Engineer: The target is a pro-neuregulin-1-like protein from birds: PPKLKEMKNQEAAVGQKLVLRCETTSEYPALRFKWLKNGKEITKKNRPENIKIPKKQKKYSELHIYRATLADAGEYACRVSSKLGNDSTKASVIITDTNESTSKIPASTEGTKTSS

The starting antibody Fv is: VH: DVQLQESGPSLVKPSQTLSLTCSVTGDSITSDFWSWIRKFPGNRLEYMGFVSQKGRTVYNPSLKSRISITRDTSKNQYYLDLNSVTTEDTATYYCANASLVYWGQGTLVTVSA VL: DIVLTQSPATLSVTPGNSVSLSCRASQSINFFLHWYQQKSHESPRLLIKYTSILLSGIPSRFSGSGSGTDFTLSINSVETEDFGMYFCQQDTNFPYTFGGGTKLEIK

Computed backbone of the complex, before any changes:
């Protein structure tokens, strides 16, 4: 079955671009990639305007978040599938507002405490 | 090899602050997100919260206003402070990375008068 | 919060027999269900991630299945080192939550 490299957790400021890369350790035939946020699949129908998922490459798929907002915070997962099996990996994404030094609660996190 | 080790007092009086240290070896604490978990008598586990590579924190709402997770990158340590404890905070406390792959051995903290 | 309900609370088994442990979620968690083993005086050990993906070094007698709200950990031909507590855990959204555990003990 295909095997994924671990996606690293990320944090970024509001307005920045983020790229999550879901990449296999080797080339595998006929791979399909699926992206999810907070357990819900990201589809063409529900994808926010600032999120793009370019056409996959042989070993990877990427999820791009342009001009990140606090709503972009959350648990992002990627699942790769083939006839031989599947694998999954996840990254937690934290978005901070650098124009404010106070704590704001991102949509996907409660009880967040701002520290520096 | 990543290793985590909890340290701190085993007995805390009600209304005081429970303070624990997690010492991390084999990796820099700036390379991952790090968490605290506790296990109550009766085997109920609770994910308390985590701290990011840049020091941002995310806390379980059940603990908000009482919990603080901080770190000292020069010592490769991160910390738990839990304020205003009661006997219901008696538990074994574990440090772990946020994805729960690497765990410390756990330390029992009893809250008793 | 997503509640994970594990059953049975205790499962007594003679080594060599096979068992199944259940974890049910209060709402769909897709495939974001992980299984941990915890033996006496040890920390939890991750066995299975994302429902069915066996971690390196975990014996092949362990397997996981399910989706959505109903998940199963199976152990073919239980061995003496398998006795202990088993916890399921979800991470679809924060706060991450655990099931109440199943104690696997010798019959």
């Amino acid at each position: 079955p295909p095997k994924l490299k671990e996606m690293k957790n990320q944090e970024a400021a509001v307005g920045q671009k983020l790229v999550l890369r879901c990449e296999t350790t080797s080339e595998y035939p006929a791979l399909r990639f699926k992206w999810l946020k907070n357990g819900k699949e990201i589809t063409k129908k529900n994808r926010p305007e600032n999120i793009k998922i370019p056409k996959k490459q042989k070993k990877y798929s990427e999820l791009h978040i342009y001009r990140a907002t606090l709503a972009d915070a959350g648990e992002y997962a990627c699942r790769v599938s083939s006839k031989l099996g599947n694998d999954s990996t996840k990254a937690s994404v934290i978005i901070t507002d650098t124009n404010e030094s106070t704590s704001k609660i991102p949509a996907s996190t409660e009880g967040t405490k701002t520290s520096s | 090899d990543v290793q985590l080790q909890e340290s701190g007092p085993s007995l805390v009086k009600p209304s005081q602050t429970l303070s624990l240290t997690c010492s991390v070896t084999g990796d820099s604490i700036t390379s991952d997100f790090w968490s605290w978990i506790r296990k109550f008598p009766g085997n109920r586990l609770e994910y308390m919260g985590f701290v990011s590579q840049k020091g941002r924190t995310v806390y379980n709402p059940s603990l908000k206003s009482r919990i603080s997770i901080t770190r000292d990158t020069s010592k490769n340590q991160y910390y738990l402070d839990l304020n205003s404890v009661t006997t219901e905070d008696t538990a074994t406390y574990y440090c772990a990375n946020a994805s729960l792959v690497y765990w410390g051995q756990g330390t029992l903290v009893t809250v008793s008068a | 919060d997503i509640v994970l309900t594990q059953s049975p609370a205790t499962l007594s088994v003679t080594p060599g027999n096979s068992v199944s442990l259940s974890c049910r979620a209060s709402q769909s968690i897709n495939f974001f269900l992980h299984w941990y083993q915890q033996k006496s005086h040890e920390s939890p050990r991750l066995l299975i991630k994302y429902t069915s993906i066996l971690l390196s070094g975990i014996p092949s007698r362990f397997s996981g299945s399910g989706s959505g709200t109903d998940f199963t950990l199976s152990i073919n031909s239980v061995e003496t080192e398998d006795f202990g507590m088993y916890f399921c855990q979800q991470d679809t959204n924060f706060p991450y939550t655990f099931g109440g555990g199943t104690k696997l003990e010798i019959k």

Where is the site?

Analyst: Mostly on target strands, including Glu11, Leu36, Glu75 and Asp87 to Ile94, with loop residues such as Asn9, Asn38 and Gly39. Numbering runs sequentially along each chain, and residues given without a chain are the target's. All structures and binding effects here are computed, not measured, and may be mistaken.

Engineer: What does heavy-chain threonine 57 to tryptophan do?

Analyst: The threonine, in CDR-H2, has no stable target contact. Predicted affinity is essentially unchanged. The tryptophan only grazes Thr112, outside the main site, so the starting design remains the current lead.

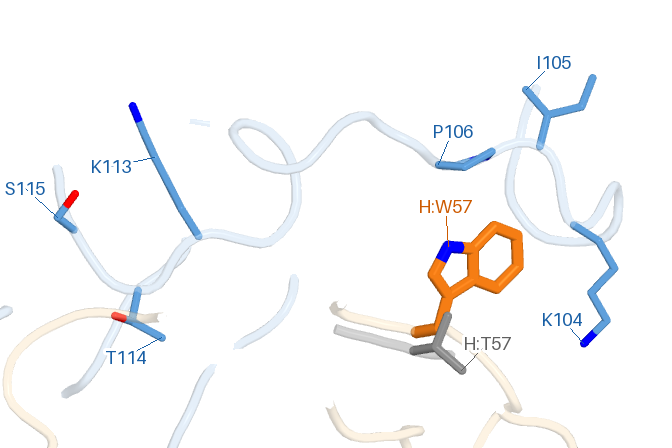
Heavy-chain threonine 57 to tryptophan near Ile105 and Lys113, with the old side chain gray, the new one orange and target residues blue. Dashes in these pictures mark polar contacts in a single prediction; the text goes by what most predictions agree on, which may be fewer bonds.

Engineer: And light-chain phenylalanines 31 and 32, both to valine?

Analyst: In CDR-L1, the first lies against Leu36 and Arg79, the second against Leu36, Gly39, Ala77 and Lys90. Predicted affinity falls sharply, and the mutant cannot be placed reliably. Valines probably cannot cover this patch, though neither change is tested alone.

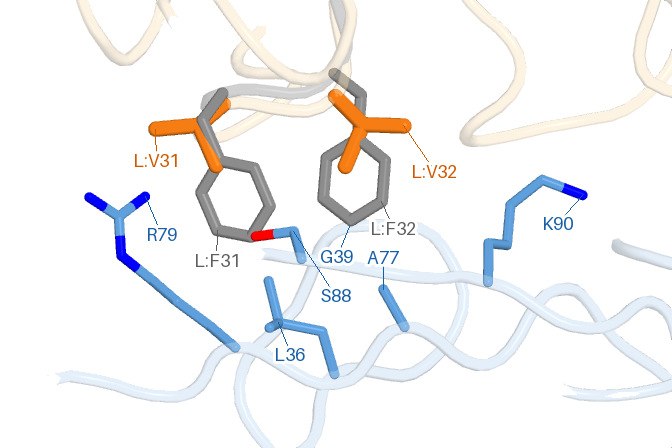
Light-chain phenylalanines 31 and 32 to valine, with Leu36, Ala77 and Arg79.

Engineer: What about light-chain asparagine 93 to glycine with proline 95 to glutamine?

Analyst: Both sit in CDR-L3, the asparagine against Asn38, the proline without lasting contact. Predicted affinity rises, making this the current lead. The new residues hardly meet the target, but the antibody repositions. Heavy-chain Asp32 hydrogen-bonds to Asn9, light-chain Lys49 forms a salt bridge with Asp87, and light-chain Phe94 reaches Gly74, while light-chain Tyr50 loses its bond to the Lys90 backbone. A more flexible loop may allow this, but neither change can be credited separately.

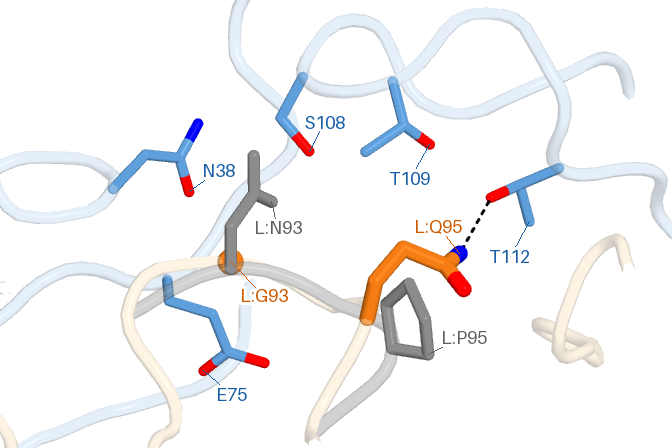
Light-chain asparagine 93 to glycine and proline 95 to glutamine, with Asn38, Glu75 and Thr109.

Engineer: How does heavy-chain phenylalanine 33 to glycine with valine 58 to threonine fare?

Analyst: The CDR-H1 phenylalanine rests on Asn9, Ser92 and Ile94; the CDR-H2 valine just brushes Ile94. There is a large decrease in predicted affinity. Glycine contacts nothing steadily, threonine skims Ile105 and Thr109, and the antibody moves, breaking heavy-chain Asp32's bond to Asn9. The missing ring is the likelier cause, though it is not isolated.

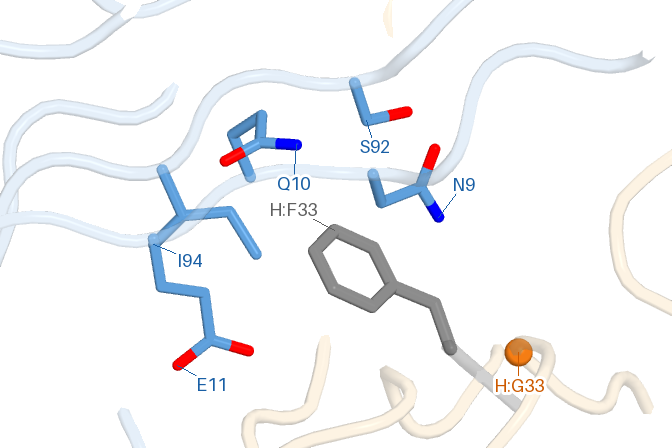
Heavy-chain phenylalanine 33 to glycine, with Asn9, Ser92 and Ile94.

Engineer: Light-chain phenylalanine 94 to glutamate?

Analyst: This CDR-L3 ring covers Ala73, Gly74, Glu75 and Ile94. Predicted affinity falls. The glutamate lies against Glu75, so charge repulsion probably compounds the loss of nonpolar contact.

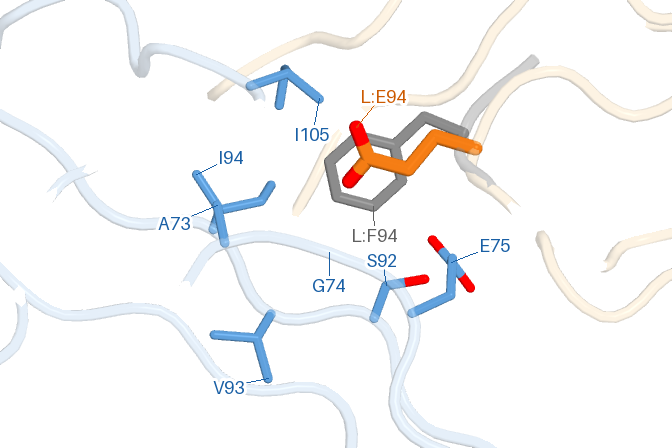
Light-chain phenylalanine 94 to glutamate, with Ala73, Gly74, Glu75 and Ile94.

Engineer: Suppose we combine light-chain aspartate 91 to threonine and threonine 92 to aspartate?

Analyst: The original aspartate forms a salt bridge with Lys90, and its neighbour sits against Gly39, hydrogen-bonding backbone to backbone. Predicted affinity decreases steeply. The antibody shifts, leaving only faint contacts with Lys90 and Asn38 at these positions. Moving the negative charge one place along apparently cannot preserve the bridge, and either loss could matter.

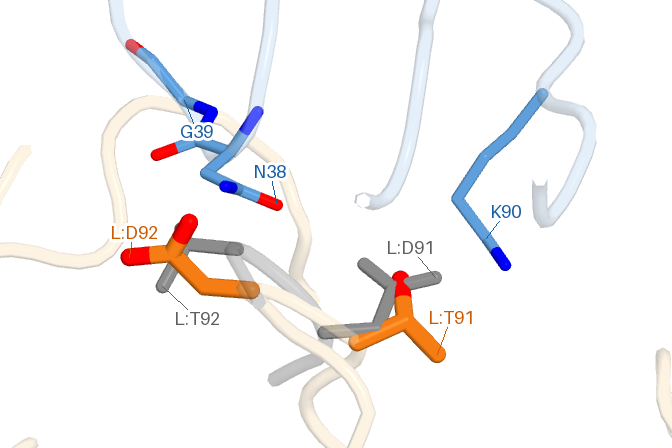
Light-chain aspartate 91 to threonine and threonine 92 to aspartate, with Asn38, Gly39 and Lys90.

Engineer: What comes of heavy-chain valine 58 to isoleucine?

Analyst: The valine only brushes Ile94. Predicted affinity holds about level. Isoleucine makes the same glancing contact, so its extra carbon seems to bury little.

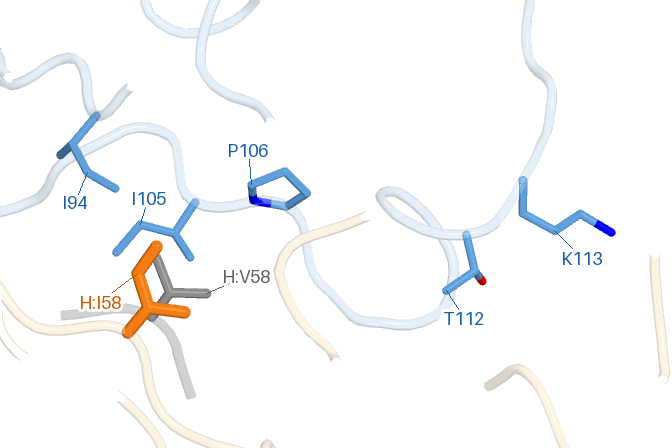
Heavy-chain valine 58 to isoleucine, with Ile94 and Ile105.

Engineer: And heavy-chain valine 58 to asparagine?

Analyst: Again the change replaces that faint Ile94 contact, and predicted affinity stays about the same. Asparagine grazes Lys113 instead. Tolerating both polar and nonpolar residues suggests a peripheral position.

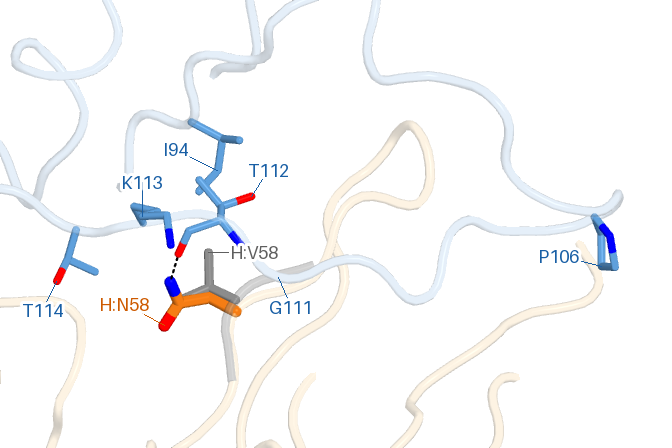
Heavy-chain valine 58 to asparagine, with Ile94 and Lys113.

Engineer: What happens with light-chain threonine 92 to asparagine?

Analyst: The threonine nestles against Gly39 and bonds to its backbone. Predicted affinity decreases. The antibody shifts, the bond disappears, and asparagine scarcely reaches Asn38 and Gly39. Branched threonine may hold the loop in a shape that neither asparagine nor aspartate maintains.

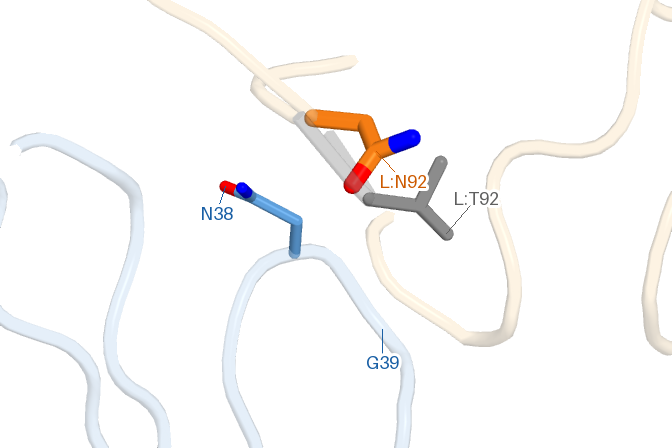
Light-chain threonine 92 to asparagine, with Asn38 and Gly39.

Engineer: Heavy-chain threonine 57 to serine?

Analyst: In the current lead, the threonine lightly touches Lys113, Thr114 and Ser115. Predicted affinity increases, and this mutant becomes the current lead. Serine has no persistent target contact, so the contacts do not explain the gain.

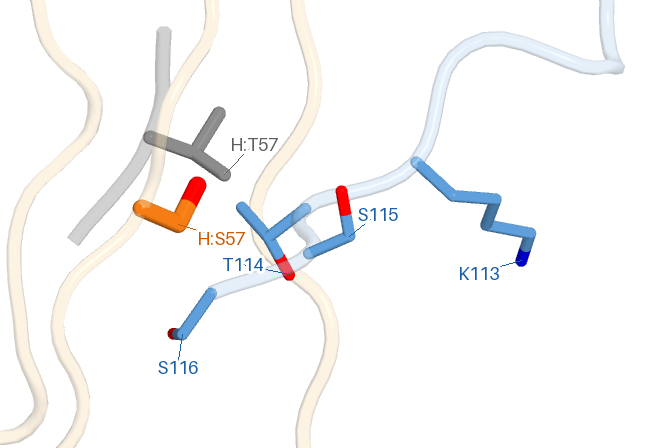
Heavy-chain threonine 57 to serine, with Lys113, Thr114 and Ser115.

Engineer: How about light-chain glycine 93 to tyrosine?

Analyst: The glycine makes marginal contact with Asn38 and Glu75. Predicted affinity hardly moves, so glycine stays. Tyrosine leans on Asn38 as the antibody adjusts, which suggests that glycine's flexibility is not essential here.

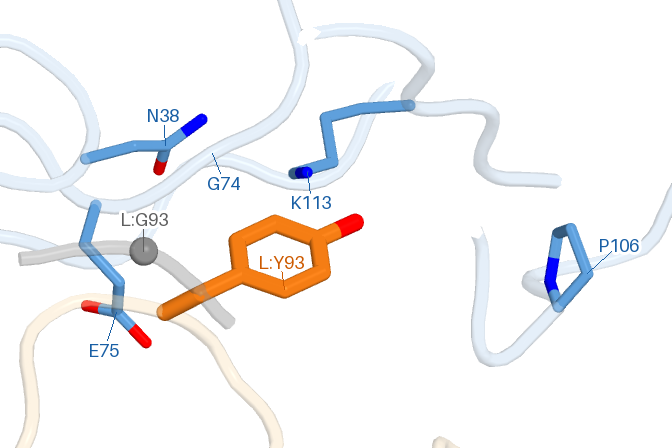
Light-chain glycine 93 to tyrosine, with Asn38 and Glu75.

Engineer: And light-chain phenylalanine 32 to tyrosine?

Analyst: The ring sits against Leu36, Gly39 and Ala77. Predicted affinity falls. Yet tyrosine keeps those contacts, reaches Lys90, and hydrogen-bonds to the backbones of Gly39 and Glu75. The contacts do not account for this, although stripping water from the hydroxyl might cost more than its bonds return.

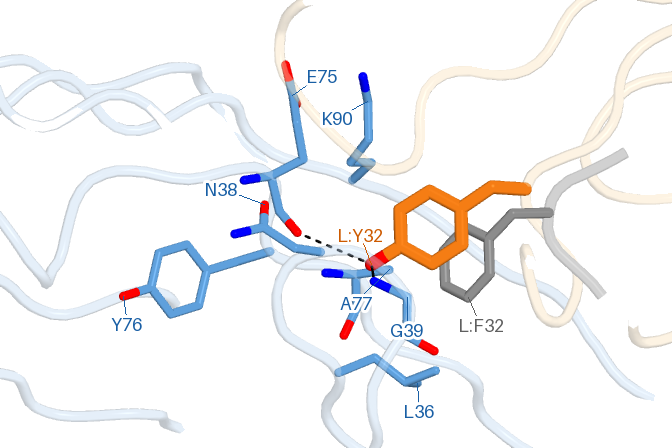
Light-chain phenylalanine 32 to tyrosine, with Leu36, Gly39, Glu75 and Ala77.

Engineer: What does light-chain tyrosine 50 to arginine do?

Analyst: This CDR-L2 tyrosine lies along Ser88 and Thr89. Predicted affinity falls a long way. Arginine hydrogen-bonds to Ser88, but the antibody shifts: light-chain Lys49 trades Asp87 for Glu6, light-chain Phe32 leaves Leu36, and heavy-chain Gln53 loses its bond to the Asn9 backbone. A flat ring probably suits this strand better than a positive charge near Arg79 and Lys90.

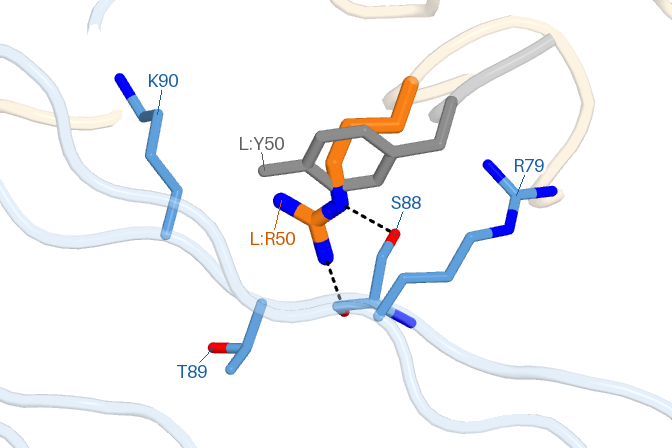
Light-chain tyrosine 50 to arginine, with Arg79, Ser88, Thr89 and Lys90.

Engineer: What of heavy-chain phenylalanine 33 to glutamate with light-chain phenylalanine 94 to aspartate?

Analyst: The first ring covers Asn9, Ser92 and Ile94, the second Ala73, Gly74 and Glu75. Predicted affinity decreases greatly, and no dependable binding arrangement emerges. Losing aromatic surface while adding acids to a site containing Glu11 and Glu75 is a plausible cause, but the two effects cannot be separated.

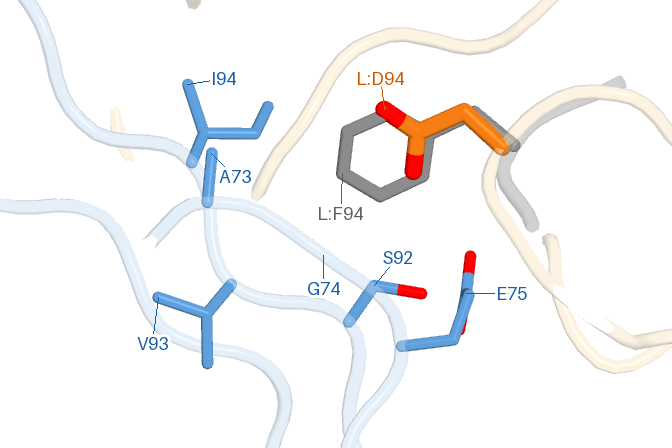
Light-chain phenylalanine 94 to aspartate, overlaid on the earlier design's pose, with Ala73, Gly74 and Glu75.

Engineer: Heavy-chain alanine 98 to arginine?

Analyst: This CDR-H3 alanine just grazes Asn9. Predicted affinity rises, and the mutant takes over as the current lead. Arginine forms a salt bridge with Glu75 and a hydrogen bond to Ser92, while light-chain Tyr96 lets go of Glu75. The long, positive side chain is probably the better partner for that acid.

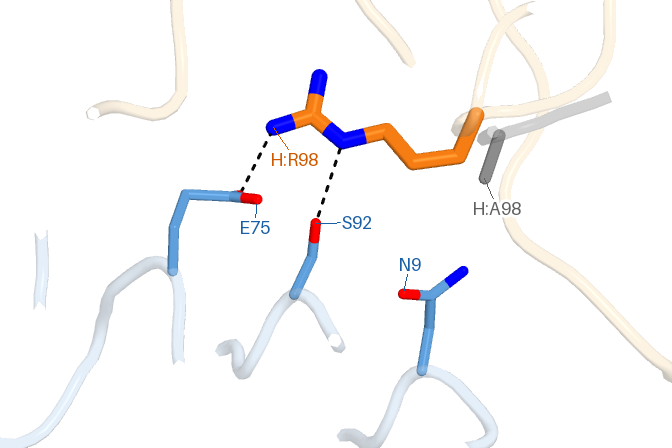
Heavy-chain alanine 98 to arginine, with Asn9, Glu75 and Ser92.

Engineer: And heavy-chain lysine 54 to phenylalanine with arginine 98 to glycine?

Analyst: The CDR-H2 lysine lies against Glu11, and the arginine engages Glu75 and Ser92. Predicted affinity falls heavily. Phenylalanine still meets Glu11, but glycine loses the arginine's contacts and the antibody moves, although light-chain Tyr96 regains Glu75. Each change removes a positive charge beside an acid, so both may contribute.

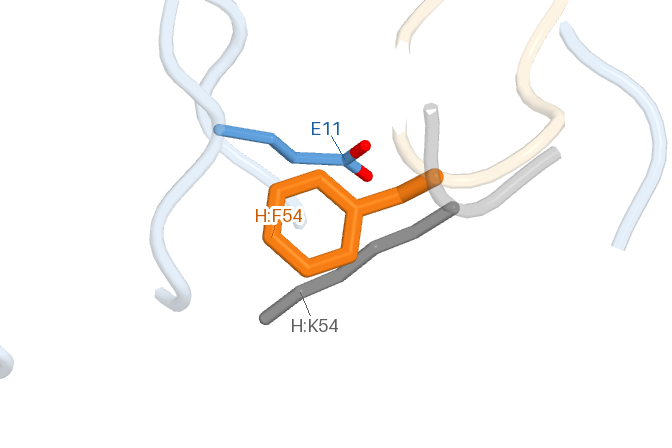
Heavy-chain lysine 54 to phenylalanine, with Glu11.

Engineer: Which design is best overall?

Analyst: The one carrying light-chain Gly93 and Gln95 with heavy-chain Ser57 and Arg98. Its predicted affinity is far above the start's, and its interface is modelled with confidence: VH: DVQLQESGPSLVKPSQTLSLTCSVTGDSITSDFWSWIRKFPGNRLEYMGFVSQKGRSVYNPSLKSRISITRDTSKNQYYLDLNSVTTEDTATYYCANRSLVYWGQGTLVTVSA VL: DIVLTQSPATLSVTPGNSVSLSCRASQSINFFLHWYQQKSHESPRLLIKYTSILLSGIPSRFSGSGSGTDFTLSINSVETEDFGMYFCQQDTGFQYTFGGGTKLEIK

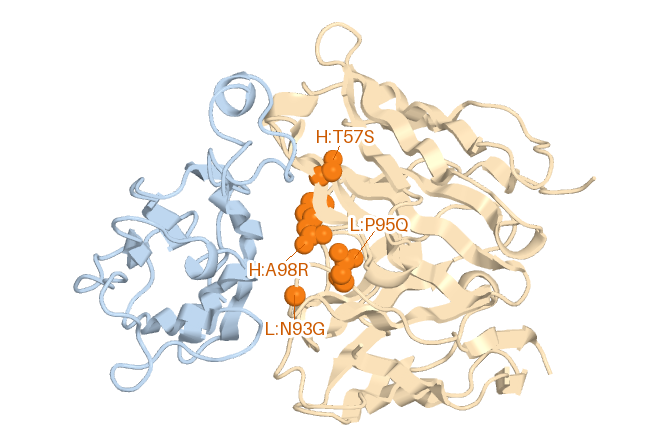
The final complex, with the target pale blue, the binder pale orange and side chains differing from the start as orange spheres.

Engineer: So what does this target want?

Analyst: The predictions favor aromatic rings spread across its strands: heavy-chain Phe33 over Ser92 and Ile94, light-chain Phe31 and Phe32 around Leu36, light-chain Tyr50 along Ser88 and Thr89, and light-chain Phe94 over Ala73 to Glu75. They also favor complementary charges, with heavy-chain Arg98 at Glu75, heavy-chain Lys54 and Arg56 near Glu11, light-chain Asp91 at Lys90 and light-chain Lys49 at Asp87. Some of these rest on paired changes or contacts alone. Light-chain Thr92 suits Gly39, and serine is preferred at heavy-chain 57, while heavy-chain 58 and light-chain 93 look tolerant. The predictions argue against shrinking the rings, placing acids beside Glu75, putting arginine at light-chain 50, or adding a hydroxyl to light-chain Phe32, even though it brings extra hydrogen bonds.